How does a small protein grip a surface that is partly oily and partly polar? This site on a bacterial Activator of Hsp90 ATPase homolog 1-like protein sets methionines and aromatic rings beside charged side chains and exposed backbone, and any polar group a binder buries needs a partner to replace water.

The target sequence: MKTLSYSTTINKPQEYVFNKLMDKSVYADWAKAWGEGMTYEGEWKEGGYMSFFDNSRGGTKVVFEVFKPHEYVKAKHIAMVNPQNIEVELTDEMMQKWIGSLEEYNFRKLNDNQTKLEVTMTVDEAFQPMFDGAWPKALGYFKDICES

The starting binder, an 83-residue miniprotein: MESPAAQLAREIDEHPDQNFNNPLVFVYVRAVLLAVRDGDDGPAVRRAAARLLDHRGEEEVLSLASYLPDFDPEEFRRRLRRR

In silico complex, binder last:
């Protein structure tokens, strides 16, 4: 397991940034870093489940181990899903290493009008290239959405 | 079970806008990059590598491969260009 961190500073209050990240209407616009047509289904709450997927490939399912509104979210990846949001059997050893990966969001108030959003991935090191390729782009898109 | 190389080639053919930042697909990309690093010259690996090269370009493929253990950029480039 390797810990990867990505961050951006957004010129908006902490609550605004948090609520915008949870806003389904903008999700596909910043999640396009991982694929066109990304969506999600589930519950934004501690102990809630959430699937992030697209209609052609599918995606991943998490449980929220910690959910502190406006401050911090910790998600654990517990399954992969097909495009119909049904959990799939993982027969590939590399895909099996995806299970148990952690995804954390820290929303740090720098001042009343400025938030540092930090995303931390705890993943098998083999997955690093796909996050180094995606998270900087996604955070750039998200910053633009927040500040437009 | 279809080989990772065959699966990658099919994935590119069926999803031409694929950016490989999805774990369901990235495992095939990594498998093909490892095969190229190791000098695998089989038809399935050659086809998949050619499709990946056409899809992303040499600079991006080399950037992805640079994360592999024991990566030698000159040797990898030579093996990647082998058709």
């Amino acid at each position: 397991m390797k810990t990867l961190s990505y961050s951006t500073t957004i010129n908006k209050p902490q609550e605004y940034v948090f609520n915008k990240l949870m806003d389904k209407s903008v999700y596909a616009d910043w999640a396009k870093a991982w694929g066109e047509g990304m969506t999600y289904e589930g519950e934004w709450k501690e102990g809630g489940y959430m699937s992030f997927f697209d209609n052609s490939r599918g995606g991943t399912k998490v449980v929220f181990e910690v959910f502190k509104p406006h401050e911090y979210v910790k998600a654990k990846h517990i399954a992969m899903v097909n495009p119909q949001n049904i959990e799939v059997e993982l027969t590939d050893e590399m895909m099996q290493k995806w299970i148990g990966s952690l995804e954390e969001y820290n929303f740090r108030k720098l001042n009343d009008n400025q938030t540092k959003l930090e995303v931390t991935m705890t993943v098998d090191e083999a997955f690093q290239p796909m996050f180094d390729g995606a998270w900087p782009k996604a955070l750039g898109y998200f910053k633009d959405i927040c500040e437009s | 079970m279809e080989s990772p190389a065959a699966q990658l080639a099919r994935e590119i053919d069926e999803h031409p806008d694929q950016n490989f930042n999805n774990p369901l697909v990235f495992v095939y990309v990594r498998a093909v990059l490892l095969a190229v690093r190791d000098g695998d010259d089989g038809p399935a690996v050659r086809r998949a590598a050619a499709r990946l090269l056409d899809h992303r370009g040499e600079e991006e493929v080399l950037s992805l491969a640079s994360y592999l253990p024991d990566f030698d950029p000159e040797e990898f480039r030579r093996r990647l260009r082998r058709r």

All structures and outcomes here are computed predictions, with no experimental confirmation. Each candidate is built on and compared with the running best, initially the starting binder, and its swaps carry forward only if it takes that place.

The first candidate has methionine in place of Asn21 and arginine in place of Pro23. The loop asparagine hydrogen-bonds to the backbone of target Ala33; the proline, in helix 2, lies against target Met80, Trp98 and Met130. Does predicted binding drop? Yes, sharply. No reliable complex emerges. Putting charge into an oily patch is a plausible cause, though neither swap is isolated.

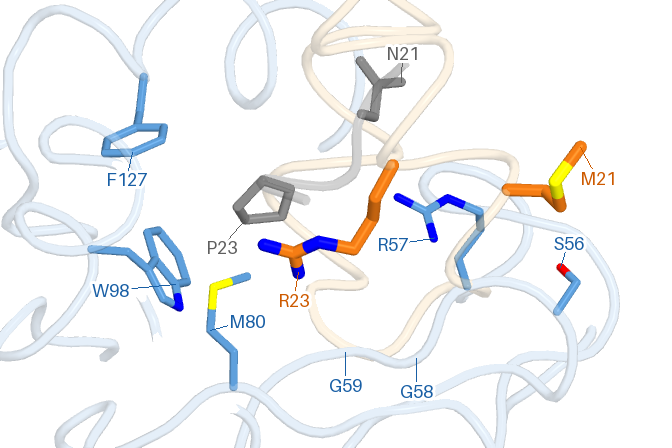
Methionine at 21 and arginine at 23, overlaid on the earlier pose near target Arg57, Met80 and Trp98, with old side chains gray, new ones orange and target residues blue. Each close-up shows one of several predicted models, with close polar atoms joined by dashes; the text goes by what most predictions agree on, which may be fewer bonds.

Would leucine in place of Phe20, a loop residue that just grazes target Met130, be a step backward? Yes, predicted binding worsens greatly. The leucine makes no lasting contact, and so small a change at the interface does not explain the loss.

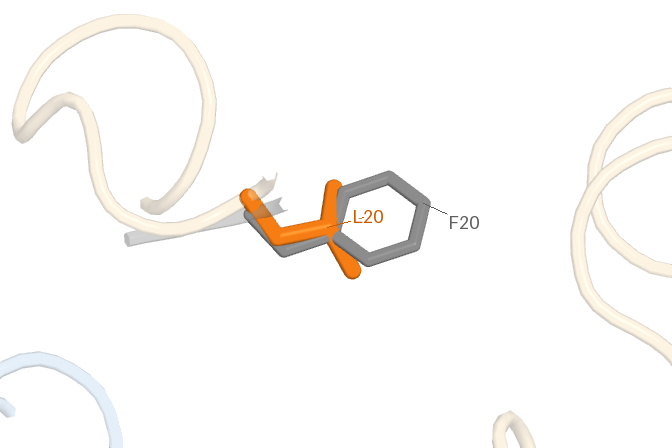
Leucine in place of Phe20, with no target residue near enough to draw.

Next come lysine in place of Arg30 and glutamine in place of Tyr67. The arginine touches target Ala126; the tyrosine, in helix 4, rests on target Gln128 and Pro129 and hydrogen-bonds to Asp132. Which way does predicted binding move? Steeply downward. The binder finds no convincing position, perhaps for want of the tyrosine ring, though the lysine may contribute.

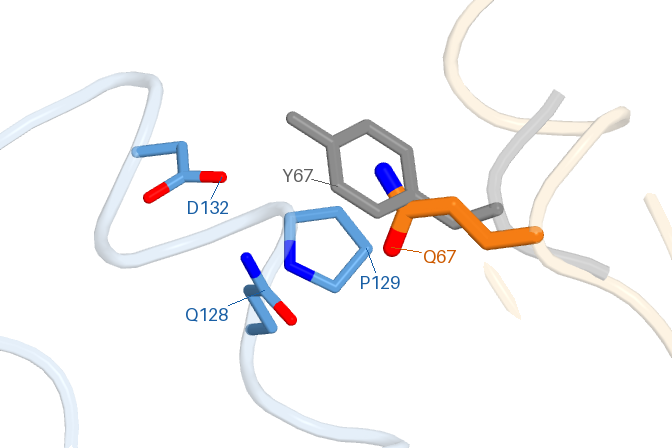
Glutamine in place of Tyr67, overlaid on the earlier pose beside target Gln128, Pro129 and Asp132.

Ser63, in helix 4, has no lasting target contact. Does arginine in place of Ser63 make the binder less effective? No, it is predicted to be more effective, and becomes the running best. Arginine hydrogen-bonds to the backbone of target Pro129, and binder Leu64 now leans on that proline. The longer side chain probably spans a gap that serine cannot.

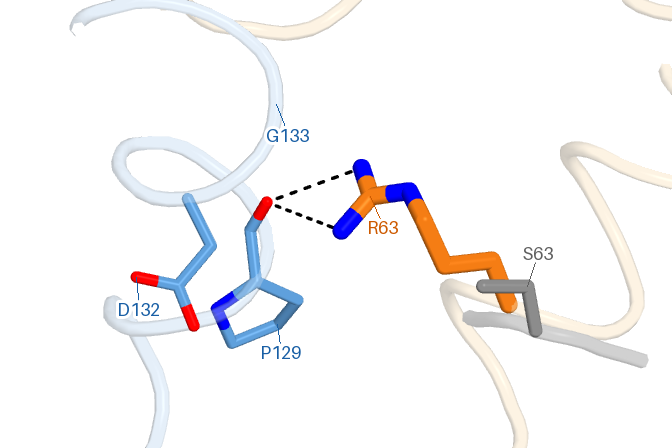
Arginine in place of Ser63, near target Pro129, Asp132 and Gly133.

Take glycine in place of Met1, which has no steady contact, and arginine in place of Leu24, which meets target Gly58 and Met80 from helix 2. Is this a better or a worse binder? A better one, by prediction, and both swaps carry forward. Arg24 lies along target Met80 and Met95 and hydrogen-bonds to the backbone of Arg57. Its greasy stem and polar tip seem suited to this boundary, although the glycine is not tested separately.

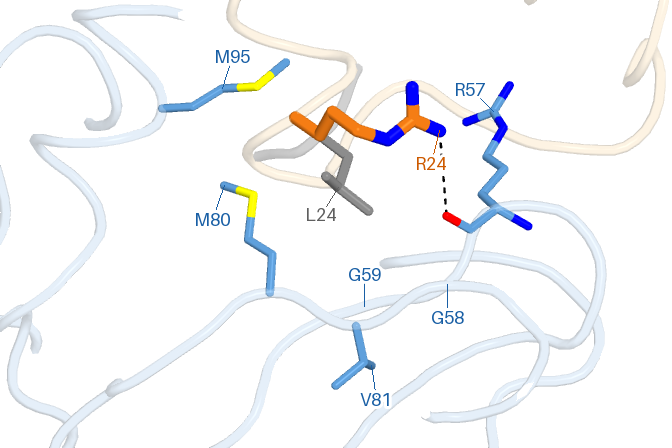
Arginine in place of Leu24, among target Arg57, Gly58, Met80 and Met95.

Now consider glutamine in place of Arg24, leucine in place of Tyr28 and alanine in place of Arg63. Both arginines bond to target backbone, and the tyrosine touches target Met95. Does modelled binding fall? Yes, it falls. Glutamine keeps only Met95, while the other two lose steady contact. All three may simply be too short.

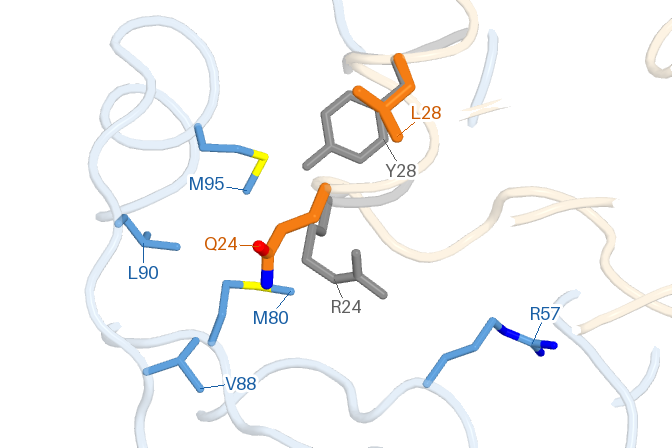
Glutamine at 24 and leucine at 28, near target Arg57, Met80 and Met95.

Another candidate has tyrosine in place of Gln18, leucine in place of Arg63 and leucine in place of Tyr67. The loop glutamine hydrogen-bonds to target Ser56 and the Glu36 backbone; the others hold target Pro129 and Asp132. Is that a step backward? Yes, a large one in the prediction. No dependable pose remains, possibly because two separate polar attachments are disturbed at once.

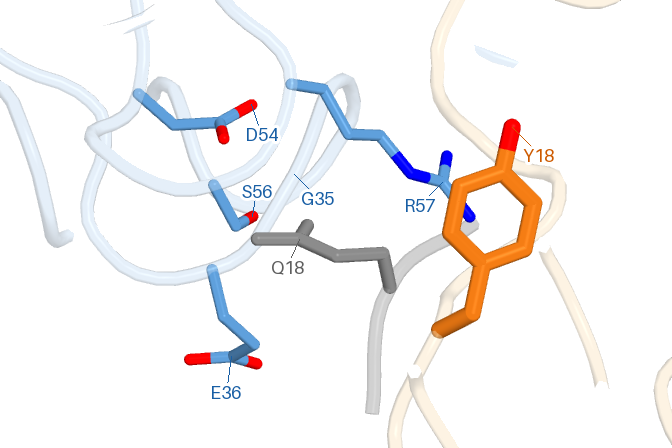
Tyrosine in place of Gln18, overlaid on the earlier pose near target Glu36, Ser56 and Arg57.

What about tyrosine in place of Glu11, leucine in place of Phe20 and glycine in place of Asp70? Glu11, in helix 1, and Phe20 only brush the target, both at Arg57, and Asp70 has no steady contact. Predicted binding moves upward, making this the running best. Tyr11 settles against target Arg57, which also gains a hydrogen bond from binder Asn19 and contact with Asn22. An aromatic ring suits arginine's flat charged group, but credit cannot be divided. Leu20, costly alone earlier, is accepted in this setting.

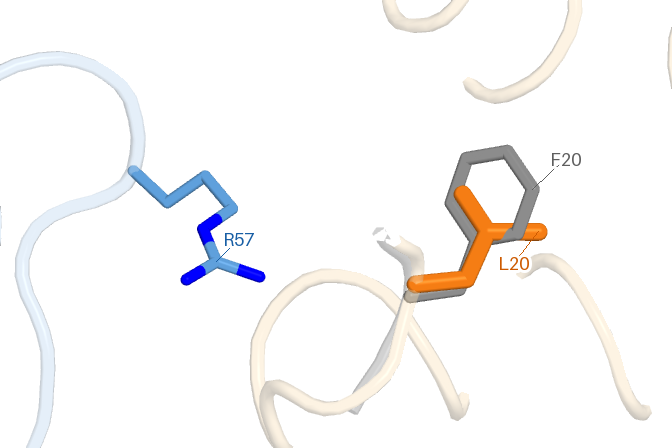
Leucine in place of Phe20, beside target Arg57.

The next has tryptophan in place of Leu20, histidine in place of Asn21 and valine in place of Phe26. Leu20 skims the target, Asn21 bonds to target Ala33, and Phe26 covers target Pro129 and Met130. Is the binder less effective? Yes, far less, as modelled. Trp20 makes a backbone hydrogen bond with target Trp34 and His21 reaches target Met38, but the Ala33 bond and Phe26's Pro129 contact vanish. The bulkier loop may displace the binder.

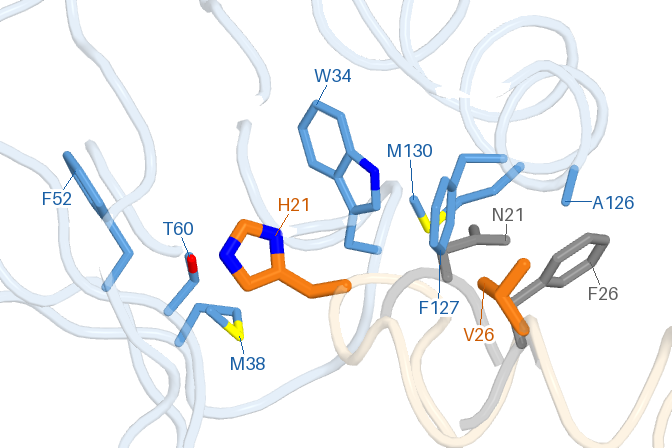
Histidine at 21 and valine at 26, with the old binder overlaid on the new pose, near target Trp34, Met38, Phe127 and Met130.

With leucine in place of Asn21, the partner of target Ala33, and isoleucine in place of Val27, which sits on target Met94, Met95 and Phe127, is the binder better or worse? Neither; predicted binding stays comparable, and the running best stands. Isoleucine keeps the same neighbours. Leucine trades the hydrogen bond for packing on target Met130 and Gly133, so that bond appears dispensable here.

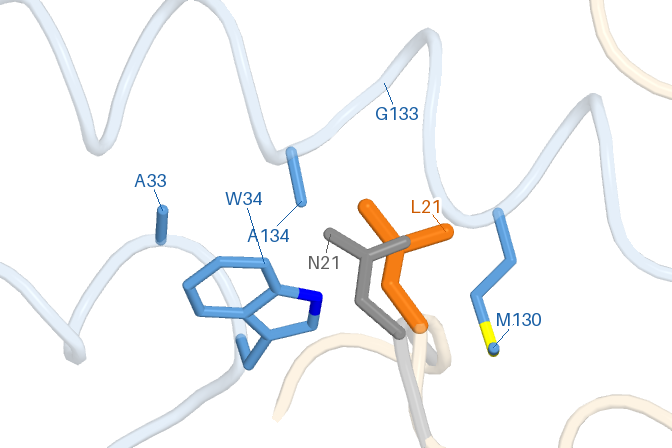
Leucine in place of Asn21, near target Ala33, Trp34, Met130 and Gly133.

Consider glutamine in place of Asn21, aspartate in place of Asn22 and glutamate in place of Arg63. The old residues bond to the backbone of target Ala33, Gly58 and Pro129, respectively. Does predicted binding drop? Yes, severely, leaving no trustworthy complex. The two acids cannot donate side-chain hydrogen bonds to backbone carbonyls, which may be part of the cause.

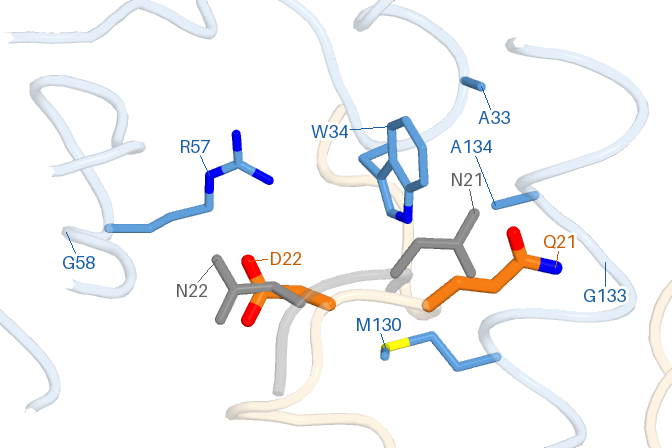
Glutamine at 21 and aspartate at 22, near target Ala33, Arg57, Gly58 and Met130.

Would asparagine in place of His15, a loop residue resting on target Ser56, set the binder back? No, the prediction is more like standing still, and the swap is not kept. Asparagine hardly reaches Ser56, but binder Tyr11 shifts from target Arg57 to bond with it, perhaps compensating.

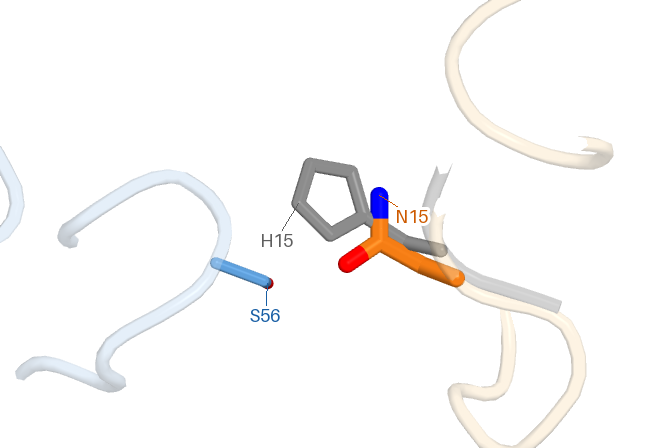
Asparagine in place of His15, beside target Ser56.

Pro23 now nestles among target Met80, Trp98, Phe127 and Met130. With phenylalanine in place of Pro23, where does predicted binding go? Downward. The ring adds target Thr60 and Phe131, yet hydrogen bonds from binder Asn19 to target Arg57 and binder Arg24 to target Val81 disappear. Extra bulk may pry the neighbours away.

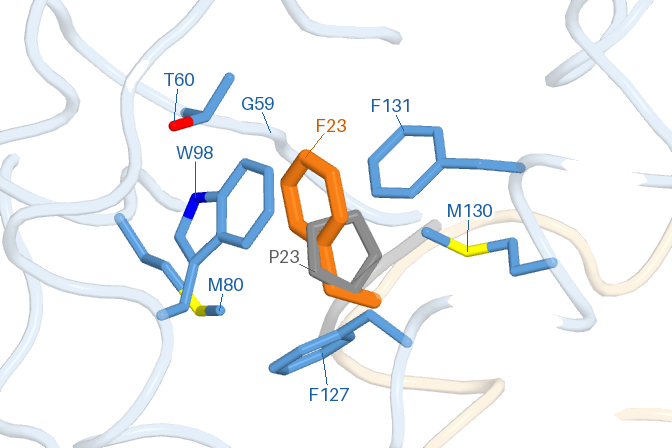
Phenylalanine in place of Pro23, among target Thr60, Met80, Trp98, Phe127, Met130 and Phe131.

Does phenylalanine in place of Arg24, with tyrosine in place of Phe26, make the binder less effective? Arg24 bonds to the backbone of target Arg57 and Val81, and Phe26 covers target Pro129 and Met130. No, it is predicted to be about equally effective, so the running best stays. Phe24 lies against target Arg57, Met80 and Val88, and Tyr26 adds target Met94. Broader packing may offset the lost hydrogen bonds.

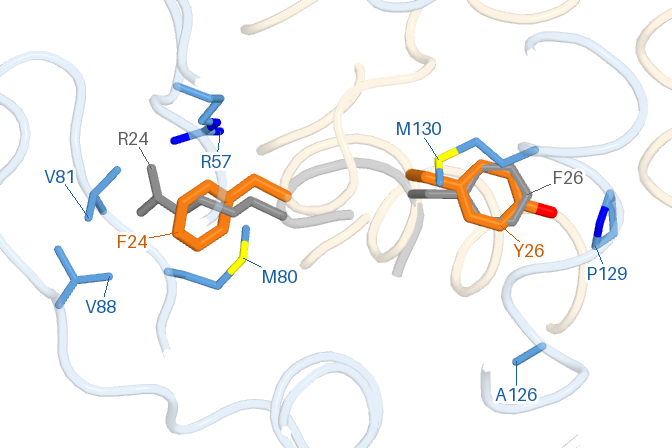
Phenylalanine at 24 and tyrosine at 26, near target Arg57, Met80, Val88, Pro129 and Met130.

Is the binder better or worse with leucine in place of Arg24 and glutamate in place of Arg63, both of which bond to target backbone? Much worse, by prediction. Leucine still touches target Met80 and Met95, but glutamate has no stable contact. Besides the lost bonds, repulsion from nearby target Asp132 may count against the glutamate.

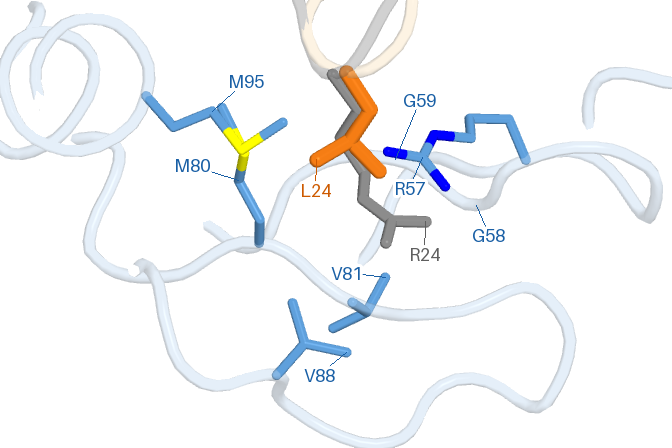
Leucine in place of Arg24, near target Arg57, Gly58, Met80 and Met95.

With glutamate in place of Tyr67, the ring on target Gln128 and Pro129 that bonds to Asp132, does computed binding drop? Yes, drastically. No credible pose is found. This lone swap removes a flat packing surface and probably sets one acid against another.

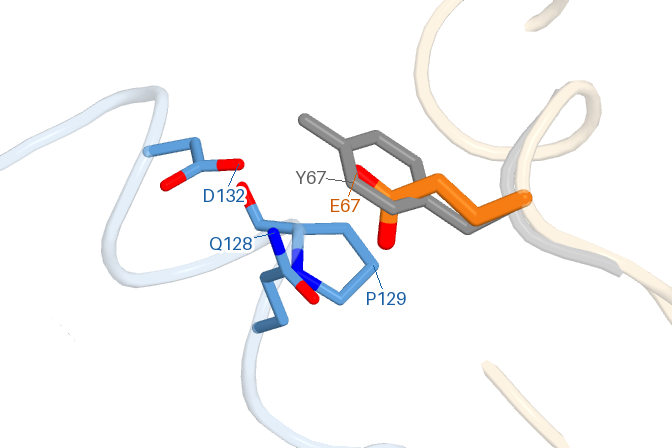
Glutamate in place of Tyr67, overlaid on the earlier pose beside target Gln128, Pro129 and Asp132.

Asn19, in the binder's loop, hydrogen-bonds to target Arg57 and the backbone of Lys32 and Ala33. Would phenylalanine in place of Asn19 be a step backward? Yes, predicted binding worsens greatly. The ring merely grazes Arg57, and all those bonds go. A small amide apparently ties these target segments together as a hydrocarbon cannot.

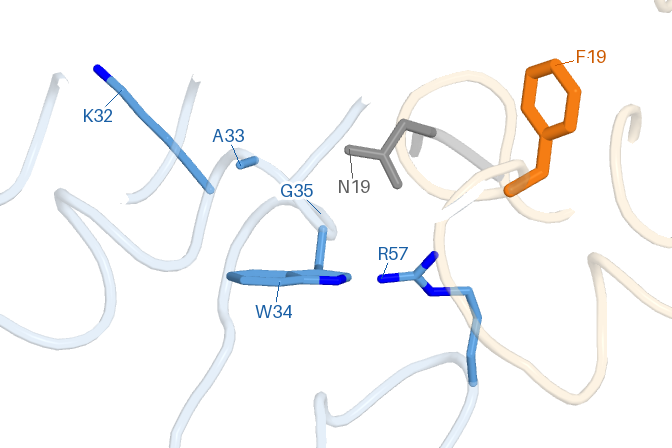
Phenylalanine in place of Asn19, near target Lys32, Ala33 and Arg57.

Next are serine in place of Asn22, methionine in place of Leu64 and phenylalanine in place of Tyr67. Asn22 bonds to target Gly58, Leu64 touches target Pro129, and Tyr67 bonds to target Asp132. Which way does predicted binding move? Far downward. Packing on Pro129 survives, but both hydrogen bonds are gone. They likely matter, though their shares are unknown.

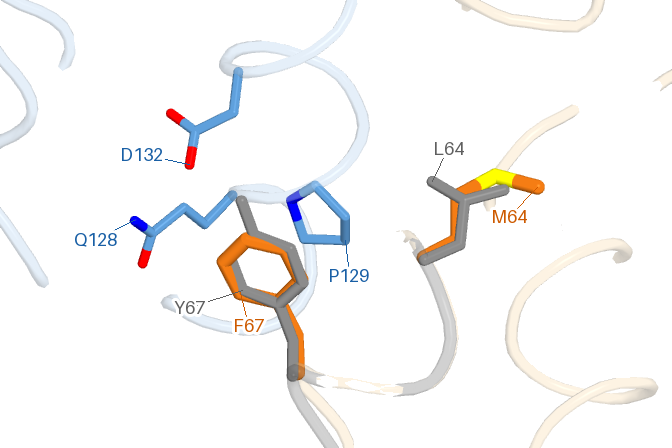
Phenylalanine at 67 and methionine at 64, near target Gln128, Pro129 and Asp132.

Do methionine in place of Phe26 and isoleucine in place of Leu64, both resting on target Pro129, make the binder less effective? No, predicted binding is about equal, and neither swap is kept. Both retain their target neighbours, suggesting that other sizeable nonpolar side chains can serve here.

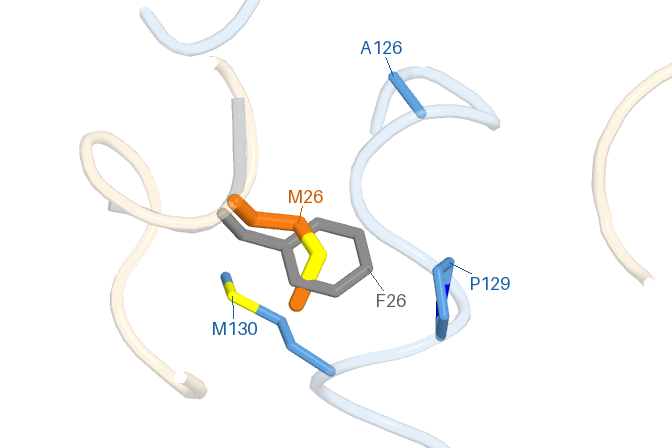
Methionine in place of Phe26, near target Ala126, Pro129 and Met130.

The overall best carries Gly1, Tyr11, Leu20, Arg24, Arg63 and Gly70. It has a confidently modelled interface and is predicted to bind far better than the start.

Its sequence: GESPAAQLARYIDEHPDQNLNNPRVFVYVRAVLLAVRDGDDGPAVRRAAARLLDHRGEEEVLRLASYLPGFDPEEFRRRLRRR

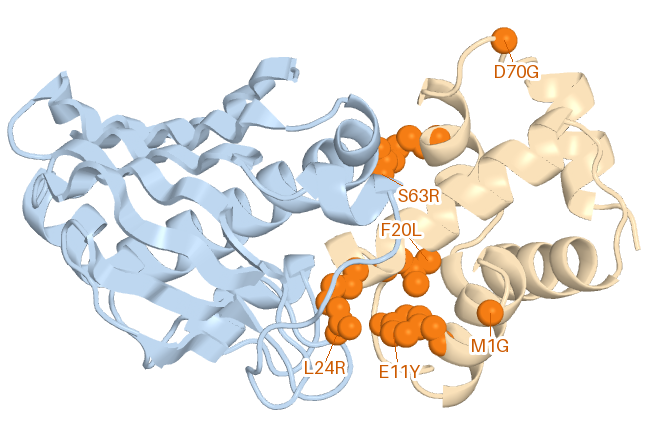
The whole final complex, with the target pale blue, the binder pale orange and side chains that differ from the start as orange spheres.

The predictions favor a compact nonpolar centre: proline at binder position 23, near target Met80 and Trp98, with greasy side chains at 26, 27 and 64. Around it they favor hydrogen bonds from binder Asn19 to target Lys32, Ala33 and Arg57, from Arg63 to the target Pro129 backbone, and from Tyr67 to target Asp132. Support for binder Tyr11, Gln18 and Asn22 comes only from combined swaps. Position 24 accommodates arginine or, alongside Tyr26, phenylalanine, while 15 tolerates asparagine and 21 tolerates leucine alongside Ile27. The predictions argue against phenylalanine at 19 or 23, and against acids at 67 and probably 63, where the target already presents a negative charge.